# Editing a minibinder against a Chaetothyriales AraC-type domain protein

The target was an AraC-type arabinose-binding/dimerisation domain-containing protein from Chaetothyriales: MPVETKTRDTGEKPPTSAFVTNGRAGVDSINGTKQMGVFAGGQVYLDPILMRKDITIVHVNFEPCARTHWHKHEGGQLLKVTAGSGWVCDQGEKPRRISVGDIIWCPPDGIHWHGADDGTFMSHEAISFGRLDWYDPVTDEVYAAKT

The starting design was a 76-residue minibinder: MHVQDFIYDVMENLSRKNKKALKKLYKKGKKEELIDLIIDIAAEENPEYVEENYDEIVKVLKKNVYLYVYSFVVNR

Here is the predicted structure of the unmutated complex.
């Protein structure tokens, strides 16, 4: 079926695109474990790429065993694994293994955690929408429930 | 209005002078001074909101101030 179209207005100046650079070369990472207190099991380093009220993009590097606290994003969170392997877990569900190349959609208001495997580091992009709420730590007992 | 949205609005509308001051404190690693300055800036804009929500603003900033200042001030 043809898509309905409109003629765009040319008299008003619309918002313009943000130009996001390809990397963070030469920029020090934020140690999320030490500075934010919402990670467990090891060091987590953050490279913020884009920070807006409605959307954030952060490259995240997890040392082995390191993981987020439980948390949710009002509008959801997309994870793209860029290196290594790890786990994602929705509240009430068993952890699922993730590896390089995987894309994970954590739905709006879904409470989850994610982090590295115990035998390897993991890196992912995180594209998050809306407000972020942090909850309690993922304990070693919860983390060990990987099956 | 949620405290997180309020803080984002403050950071998005920082004056050139305030960005300079925050950048200097960030480079020196002055976390508590960064938090204090952001609260002062926010109180100039909306003193009643800051008074009513002070404890929550402090909690959010303690977790996030380096991320906010880096993203809105340093990484530009």
């Amino acid at each position: 079926m043809p898509v309905e179209t409109k003629t765009r207005d040319t008299g008003e100046k619309p918002p313009t695109s943000a130009f996001v650079t390809n990397g963070r070369a030469g920029v020090d990472s934020i140690n999320g474990t030490k500075q934010m207190g919402v990670f467990a099991g090891g060091q987590v380093y953050l490279d913020p790429i884009l920070m807006r009220k409605d959307i954030t993009i952060v490259h995240v590097n997890f040392e082995p065993c390191a993981r987020t606290h439980w948390h949710k994003h009002e509008g959801g969170q997309l994870l793209k694994v860029t290196a290594g392997s790890g786990w994602v877990c929705d509240q009430g569900e068993k952890p699922r293994r993730i590896s390089v190349g995987d894309i994970i959609w954590c739905p709006p208001d879904g409470i989850h955690w994610h982090g590295a495997d115990d035998g390897t580091f993991m890196s992912h992009e995180a594209i998050s929408f809306g407000r972020l709420d942090w909850y309690d730590p993922v304990t070693d007992e919860v983390y060990a429930a990987k099956t | 209005m949620h405290v997180q949205d309020f803080i984002y609005d403050v950071m998005e509308n920082l004056s050139r002078k305030n960005k300079k001051a925050l950048k200097k404190l960030y480079k020196k690693g002055k976390k508590e001074e960064l938090i204090d300055l952001i609260i002062d800036i926010a109180a100039e804009e909306n003193p009643e909101y800051v008074e009513e929500n002070y404890d929550e603003i402090v909690k959010v900033l303690k977790k996030n101030v380096y991320l906010y200042v880096y993203s809105f001030v340093v990484n530009r």

The site on the target combined a hydrophobic strand segment (Leu46, Pro48, Ile49, Leu50 and Met51) with a loop carrying Asp28 and Ile30 and a helix carrying Gln35 and Met36. It also included Val38, Leu132, Trp134 and the basic residues Arg52, Lys53 and Arg131. All structures and binding outcomes here were computed, and none was tested experimentally.

## Round 1

Predicted binding deteriorated after changing serine 71 to asparagine in binder helix 4. Neither version could be placed reliably on the target, so no contact explained the decline. The starting design was kept.

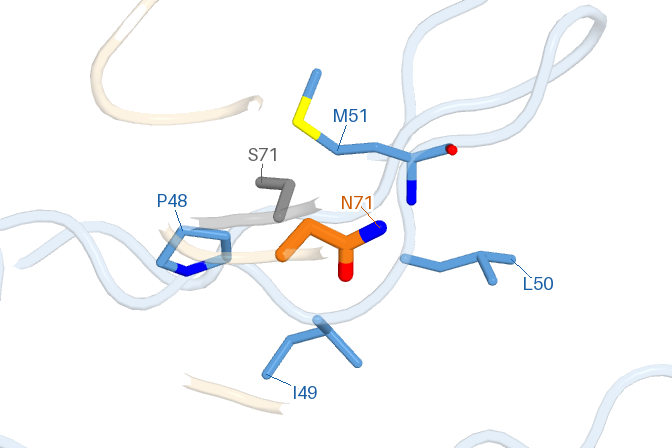
Serine 71 (gray) to asparagine (orange), with target residues Pro48 to Met51 (blue). In every panel, a dashed line is a polar contact in that particular model; some don't hold up in repeat predictions, and the text doesn't count them.

## Round 2

Changing tyrosine 8 to phenylalanine in helix 1, together with serine 71 to valine, left predicted affinity about the same. The binder's placement remained uncertain, and neither edit was carried forward.

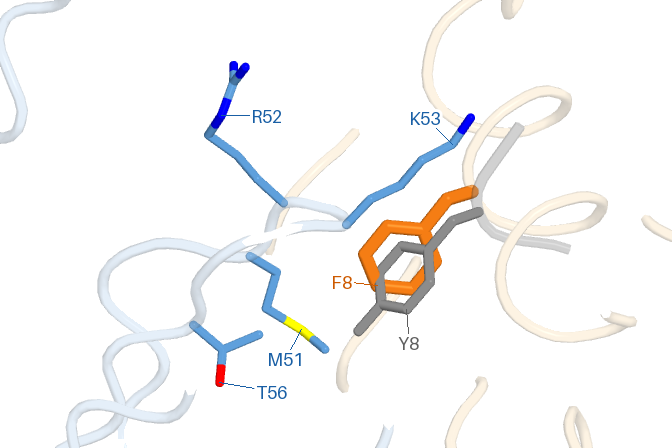
Tyrosine 8 to phenylalanine, with target Met51, Arg52 and Lys53.

## Round 3

By the model's reckoning, changing tyrosine 70 to lysine in helix 4 made a far stronger binder than the starting design. A well-defined complex emerged, with Lys70 lying against target Ile30 and Pro48 and hydrogen bonding to the backbone of target Val27 and Asp28.

Lysine probably suited this spot because its flexible hydrocarbon stem could cross the nonpolar surface and deliver an amine to the backbone carbonyls. This became the best design so far.

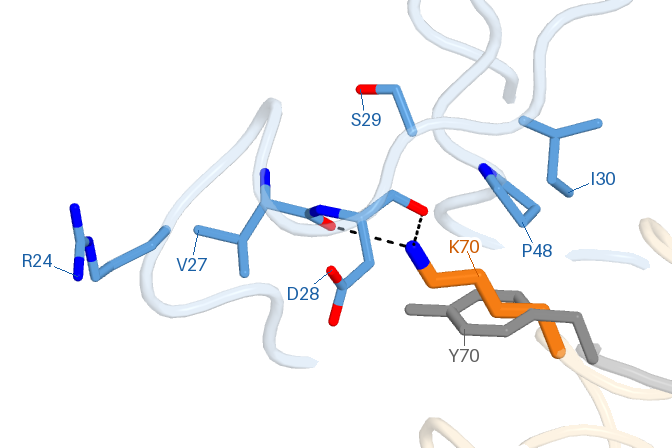
Tyrosine 70 to lysine, with target Val27, Asp28, Ile30 and Pro48.

## Round 4

The lysine 70 to valine variant was predicted to engage the target far less strongly than the best design so far. Valine still touched target Ile30 and Pro48, but its side chain could not hydrogen bond, and other helix 4 contacts with target Met36, Pro48 and Trp134 disappeared. Hydrophobic contact alone seemed insufficient, and lysine stayed.

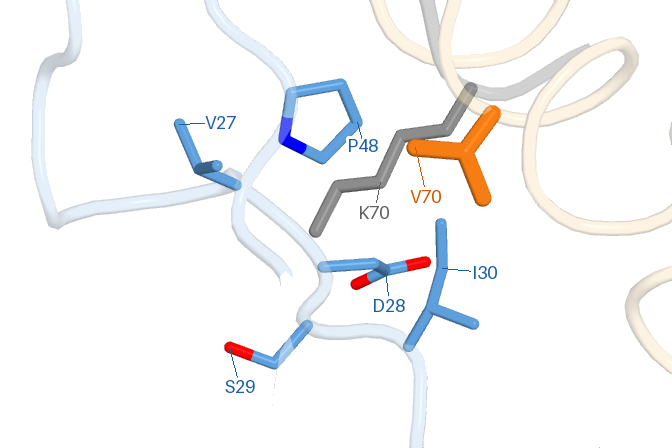
Lysine 70 to valine, with target Val27 to Ile30 and Pro48.

## Round 5

With tyrosine 8 changed to valine, binding was expected to be maintained. The tyrosine had touched target Met51, Arg52 and Lys53, and valine kept the latter two, while binder Asp5 came near the like-charged target Asp54. The ring appeared dispensable, but the edit was not kept.

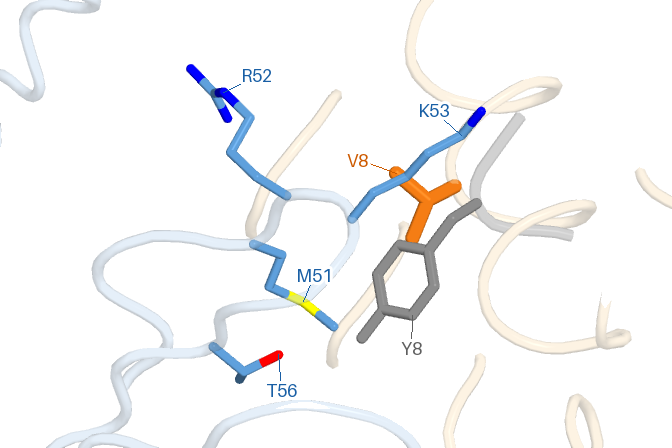
Tyrosine 8 to valine, with target Met51, Arg52 and Lys53.

## Round 6

Modelled binding deteriorated sharply after changing aspartate 9 to glutamine in helix 1 and lysine 70 to phenylalanine. The pair removed a salt bridge to target Lys53 and the hydrogen bonds to the target's Asp28 loop, and the binder no longer had a reliable placement. Both edits were dropped, their separate costs unresolved.

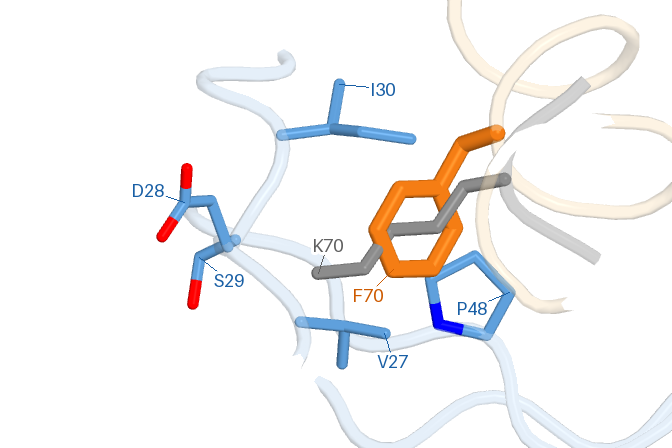
Lysine 70 to phenylalanine, with target Val27 to Ile30 and Pro48.

## Round 7

The tyrosine 8 to glutamate edit decreased predicted affinity and was discarded. Glutamate only grazed target Lys53, despite their opposite charges. Binder Asp5 and Asp9 both lost their hold on that lysine, and binder Lys63 left target Trp134. Perhaps a third acid disturbed a patch where position 8 served better as a nonpolar support.

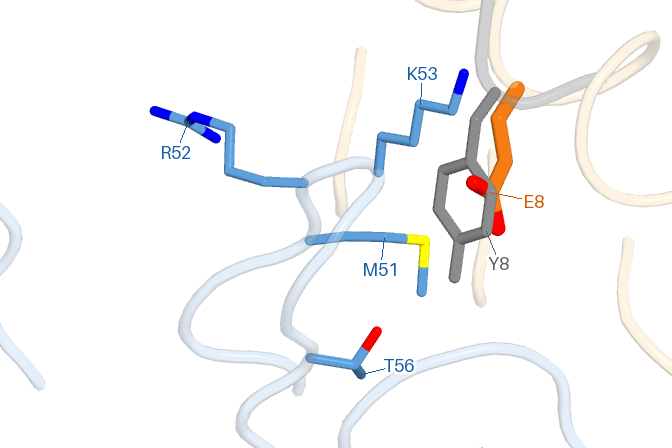
Tyrosine 8 to glutamate, with target Met51, Arg52 and Lys53.

## Round 8

In the model, changing glutamate 12 to lysine in helix 1 gave a far weaker binder, so glutamate stayed. It had only brushed target Met51 and Arg52, and lysine made no lasting contact. Repulsion from this basic patch was plausible, but such light contacts hardly explained so large a loss.

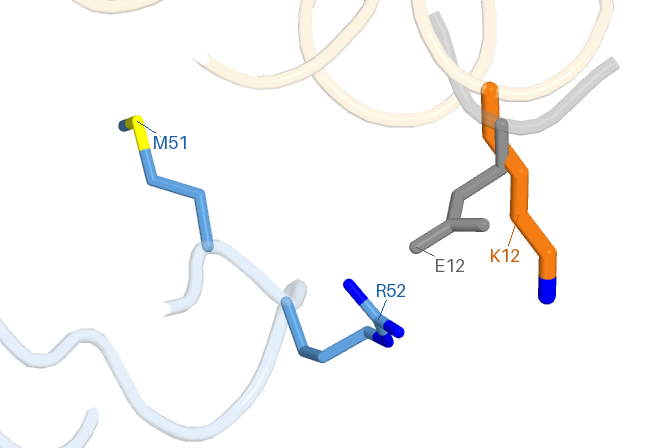
Glutamate 12 to lysine, with target Met51 and Arg52.

## Round 9

A variant combining lysine 31 to histidine in helix 3 with leucine 67 to valine in helix 4 was computed to engage the target far less strongly. Lys31 had hydrogen bonded to the backbone of target Gln35, while Leu67 had nestled among target Ile30, Met36, Leu46, Pro48 and Met51. With both shortened, the placement became uncertain. Either edit could have been responsible, and neither was kept.

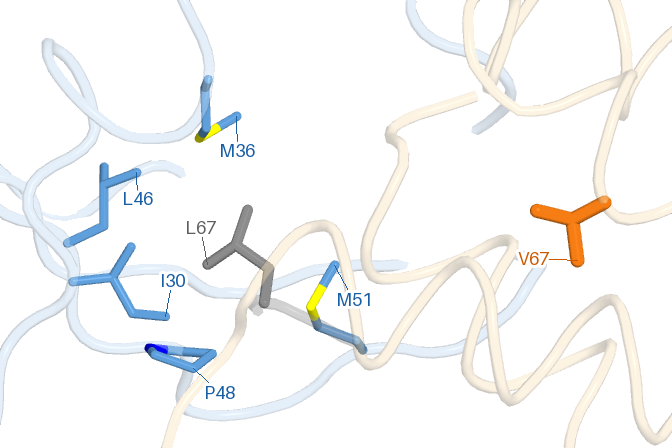
Leucine 67 to valine, overlaid on the earlier design's pose, with target Ile30, Met36, Leu46, Pro48 and Met51.

## Round 10

With histidine 2 changed to phenylalanine in a binder loop and leucine 67 to phenylalanine, predicted binding was greatly reduced. Position 2 still touched target Arg131, whereas Phe67 traded target Ile30 and Met36 for Val58. Binder Arg76 gained a hydrogen bond to the target's Met51 backbone, but binder Lys31 lost its bond to Gln35, and binder Lys63 left Val38 and Trp134.

The ring at 67 may have been too bulky, though the edits were not separated. Both were dropped.

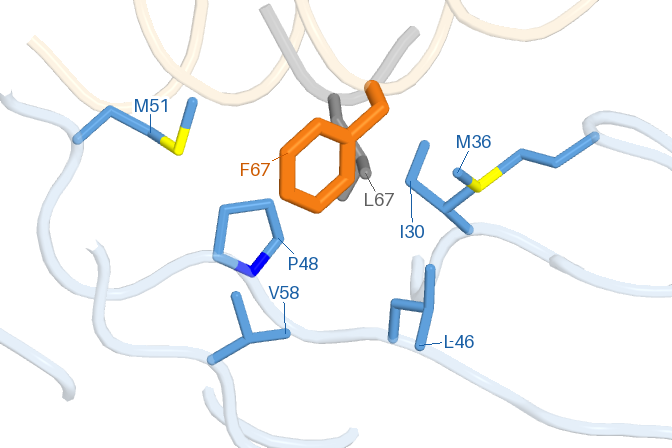
Leucine 67 to phenylalanine, with target Ile30, Met36, Leu46, Pro48, Met51 and Val58.

## Round 11

Computed binding remained comparable after changing tyrosine 8 to leucine. Leucine touched only target Lys53, against which binder Asp9 gained some packing. Contact from position 8 to target Met51 and Arg52 thus seemed optional. The best design so far was unchanged.

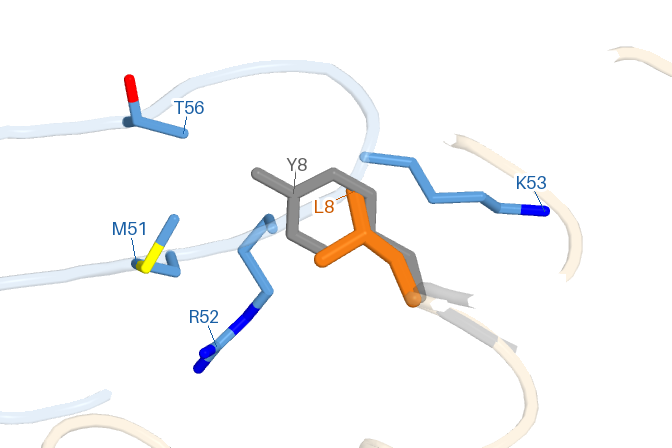
Tyrosine 8 to leucine, with target Met51, Arg52 and Lys53.

## Round 12

The histidine 2 to aspartate edit did not appreciably alter predicted affinity and was not adopted. A simple contact with target Arg131 became a salt bridge, whose attraction may have been offset by the cost of stripping water from both charges.

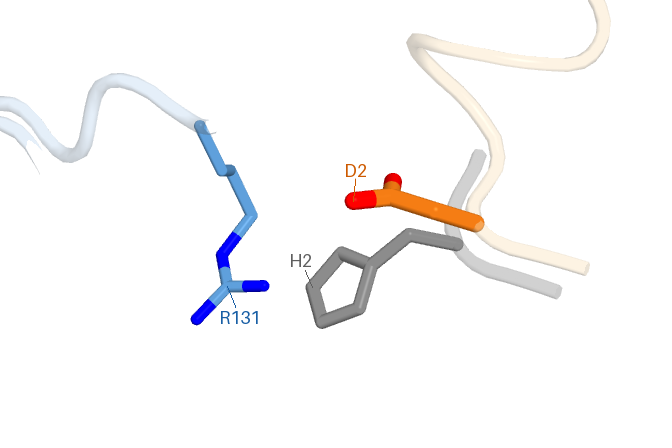
Histidine 2 to aspartate, with target Arg131.

## Round 13

By the model's estimate, changing lysine 62 to glutamine and leucine 67 to aspartate, both in helix 4, made a far weaker binder. Its placement became unreliable, and the pair was discarded. Lys62 had only skimmed target Gln35, so putting a charge into Leu67's hydrophobic surroundings was the likelier cause, although it was not tested alone.

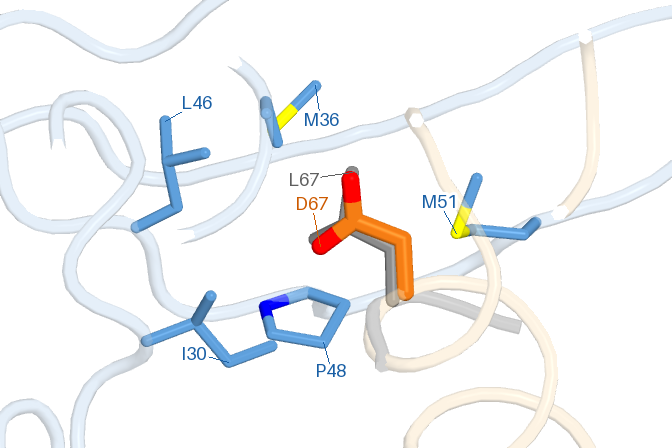
Leucine 67 to aspartate, overlaid on the earlier design's pose, with target Ile30, Met36, Leu46, Pro48 and Met51.

## Round 14

The variant pairing lysine 70 to tyrosine with phenylalanine 72 to valine was predicted to engage the target far less strongly. Tyr70 retained only target Pro48, without the backbone hydrogen bonds, and Val72 lost the ring's contact with target Met51. Binder Val73 and Val74 reached target Val27, but binder Tyr8 and Leu67 shed contacts. Both edits may have contributed, and both were dropped.

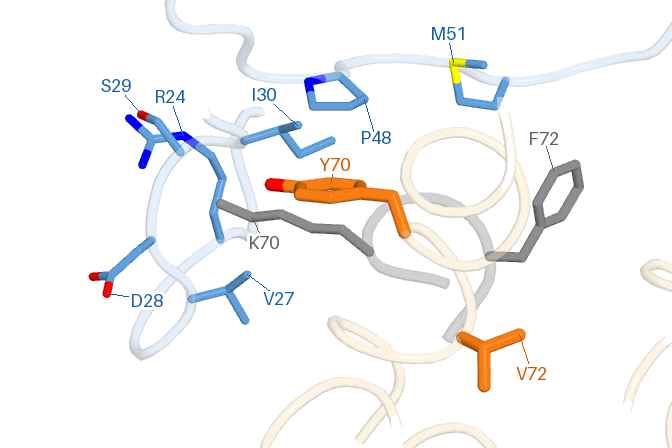
Lysine 70 to tyrosine and phenylalanine 72 to valine, with target Val27, Asp28, Ile30, Pro48 and Met51.

## Round 15

With lysine 31 changed to histidine on its own, expected binding was greatly reduced. The hydrogen bond to target Gln35 vanished, histidine found no stable partner, and the binder sat differently, suggesting that lysine's reach helped orient it. Lysine stayed. This edit could also have accounted for round 9, leaving the effect of valine at 67 unknown.

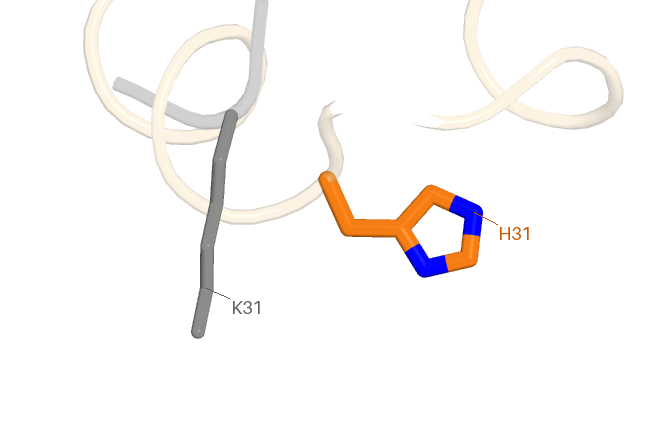
Lysine 31 to histidine, with the old binder overlaid on the new pose and no target residue close enough to draw.

## Round 16

Predicted binding remained comparable after changing tyrosine 8 to isoleucine. Like valine, it kept target Arg52 and Lys53 and gave up Met51, while binder Asp9 added packing against Lys53. The edit was not carried forward.

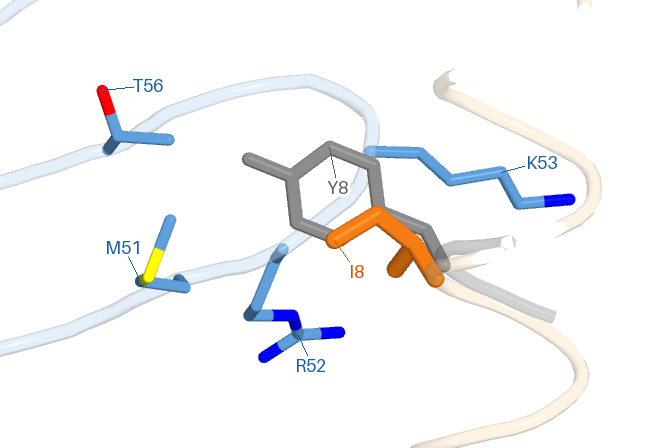
Tyrosine 8 to isoleucine, with target Met51, Arg52 and Lys53.

## Round 17

The glutamate 12 to tryptophan edit sharply decreased computed affinity and was discarded. No dependable complex remained. Since tryptophan is neutral, repulsion could not explain both losses at this position. The acid may have complemented target Arg52, or both replacements may have been too large, but the contacts did not settle it.

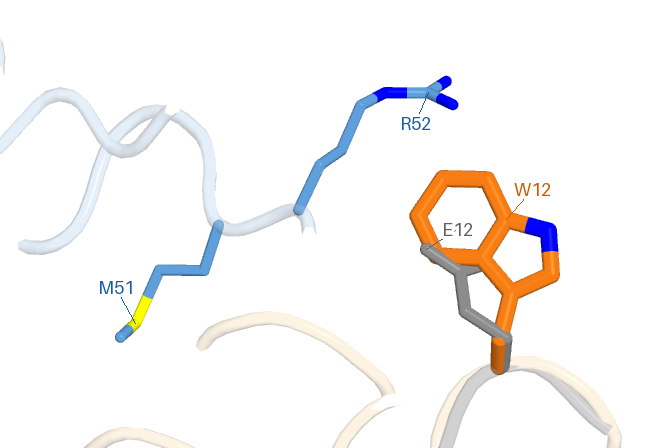
Glutamate 12 to tryptophan, overlaid on the earlier design's pose, with target Met51 and Arg52.

## Round 18

By the model's reckoning, changing tyrosine 8 to phenylalanine gave about as good a binder as the best design so far, which was retained. The ring swapped target Met51 for Thr56, and binder Asp9 gained packing against target Lys53. Binder Gln4 lost target Arg131 and Leu132, and binder Leu67 lost Met36, at no evident net cost.

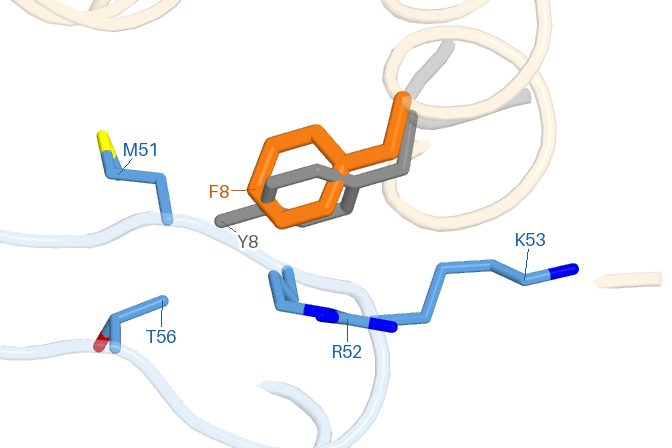
Tyrosine 8 to phenylalanine, with target Met51, Arg52, Lys53 and Thr56.

## Round 19

The variant combining tyrosine 8 to leucine with serine 71 to tyrosine was predicted to engage the target more strongly than the best design so far. Leu8 again touched only target Lys53. Where Ser71 had met target Pro48 and Met51, Tyr71 also covered Ile49 and Leu50, although binder Asn75 lost a hydrogen bond to the Pro48 backbone.

Because Leu8 alone had been neutral in round 11, the gain probably came from the new ring covering more of the hydrophobic strand. Both edits were kept.

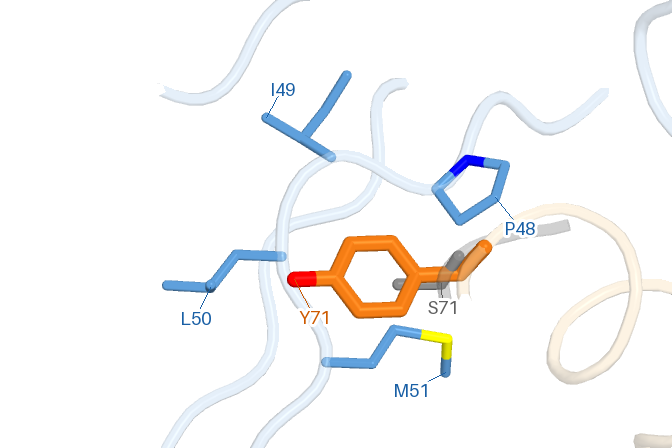
Serine 71 to tyrosine, with target Pro48, Ile49, Leu50 and Met51.

## The final design and what the target wants

The best design overall carried tyrosine 8 to leucine, tyrosine 70 to lysine and serine 71 to tyrosine. It had a confidently modelled interface and was predicted to bind far better than the start.

Its sequence was: MHVQDFILDVMENLSRKNKKALKKLYKKGKKEELIDLIIDIAAEENPEYVEENYDEIVKVLKKNVYLYVKYFVVNR

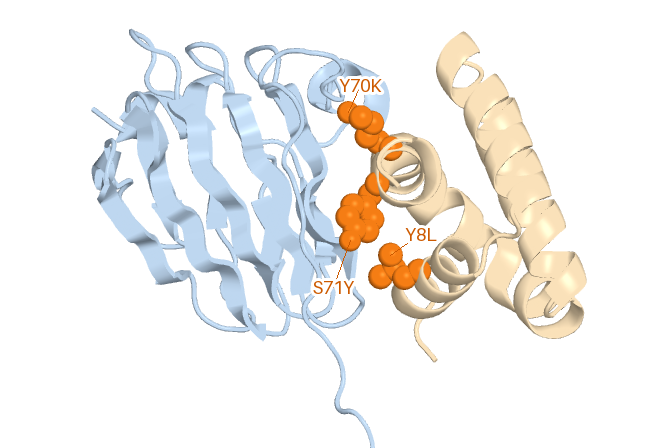
The final complex, with the target pale blue, the binder pale orange and the side chains that differ from the start as orange spheres.

The predictions favored an interface built on binder helix 4: leucine at 67 in the target's hydrophobic cluster, lysine at 70 reaching the backbone of target Asp28, and tyrosine at 71 along the strand. Around them, binder Tyr68 and Phe72 met target Met51, binder Tyr26 and Tyr66 met Ile30, and binder Lys63 met Val38 and Trp134.

Elsewhere on the binder, they favored keeping Lys31 for its bond to the target's Gln35 backbone, Glu12 despite its sparse contacts, and probably Asp9 for its salt bridge to target Lys53. Position 8 accepted aromatic and aliphatic side chains alike, and a salt bridge from position 2 added no clear benefit.

They argued against replacing either backbone-binding lysine, putting glutamate at 8, or putting lysine or tryptophan at 12. Charge or extra bulk at 67 also looked unfavorable, though that evidence came only from paired edits.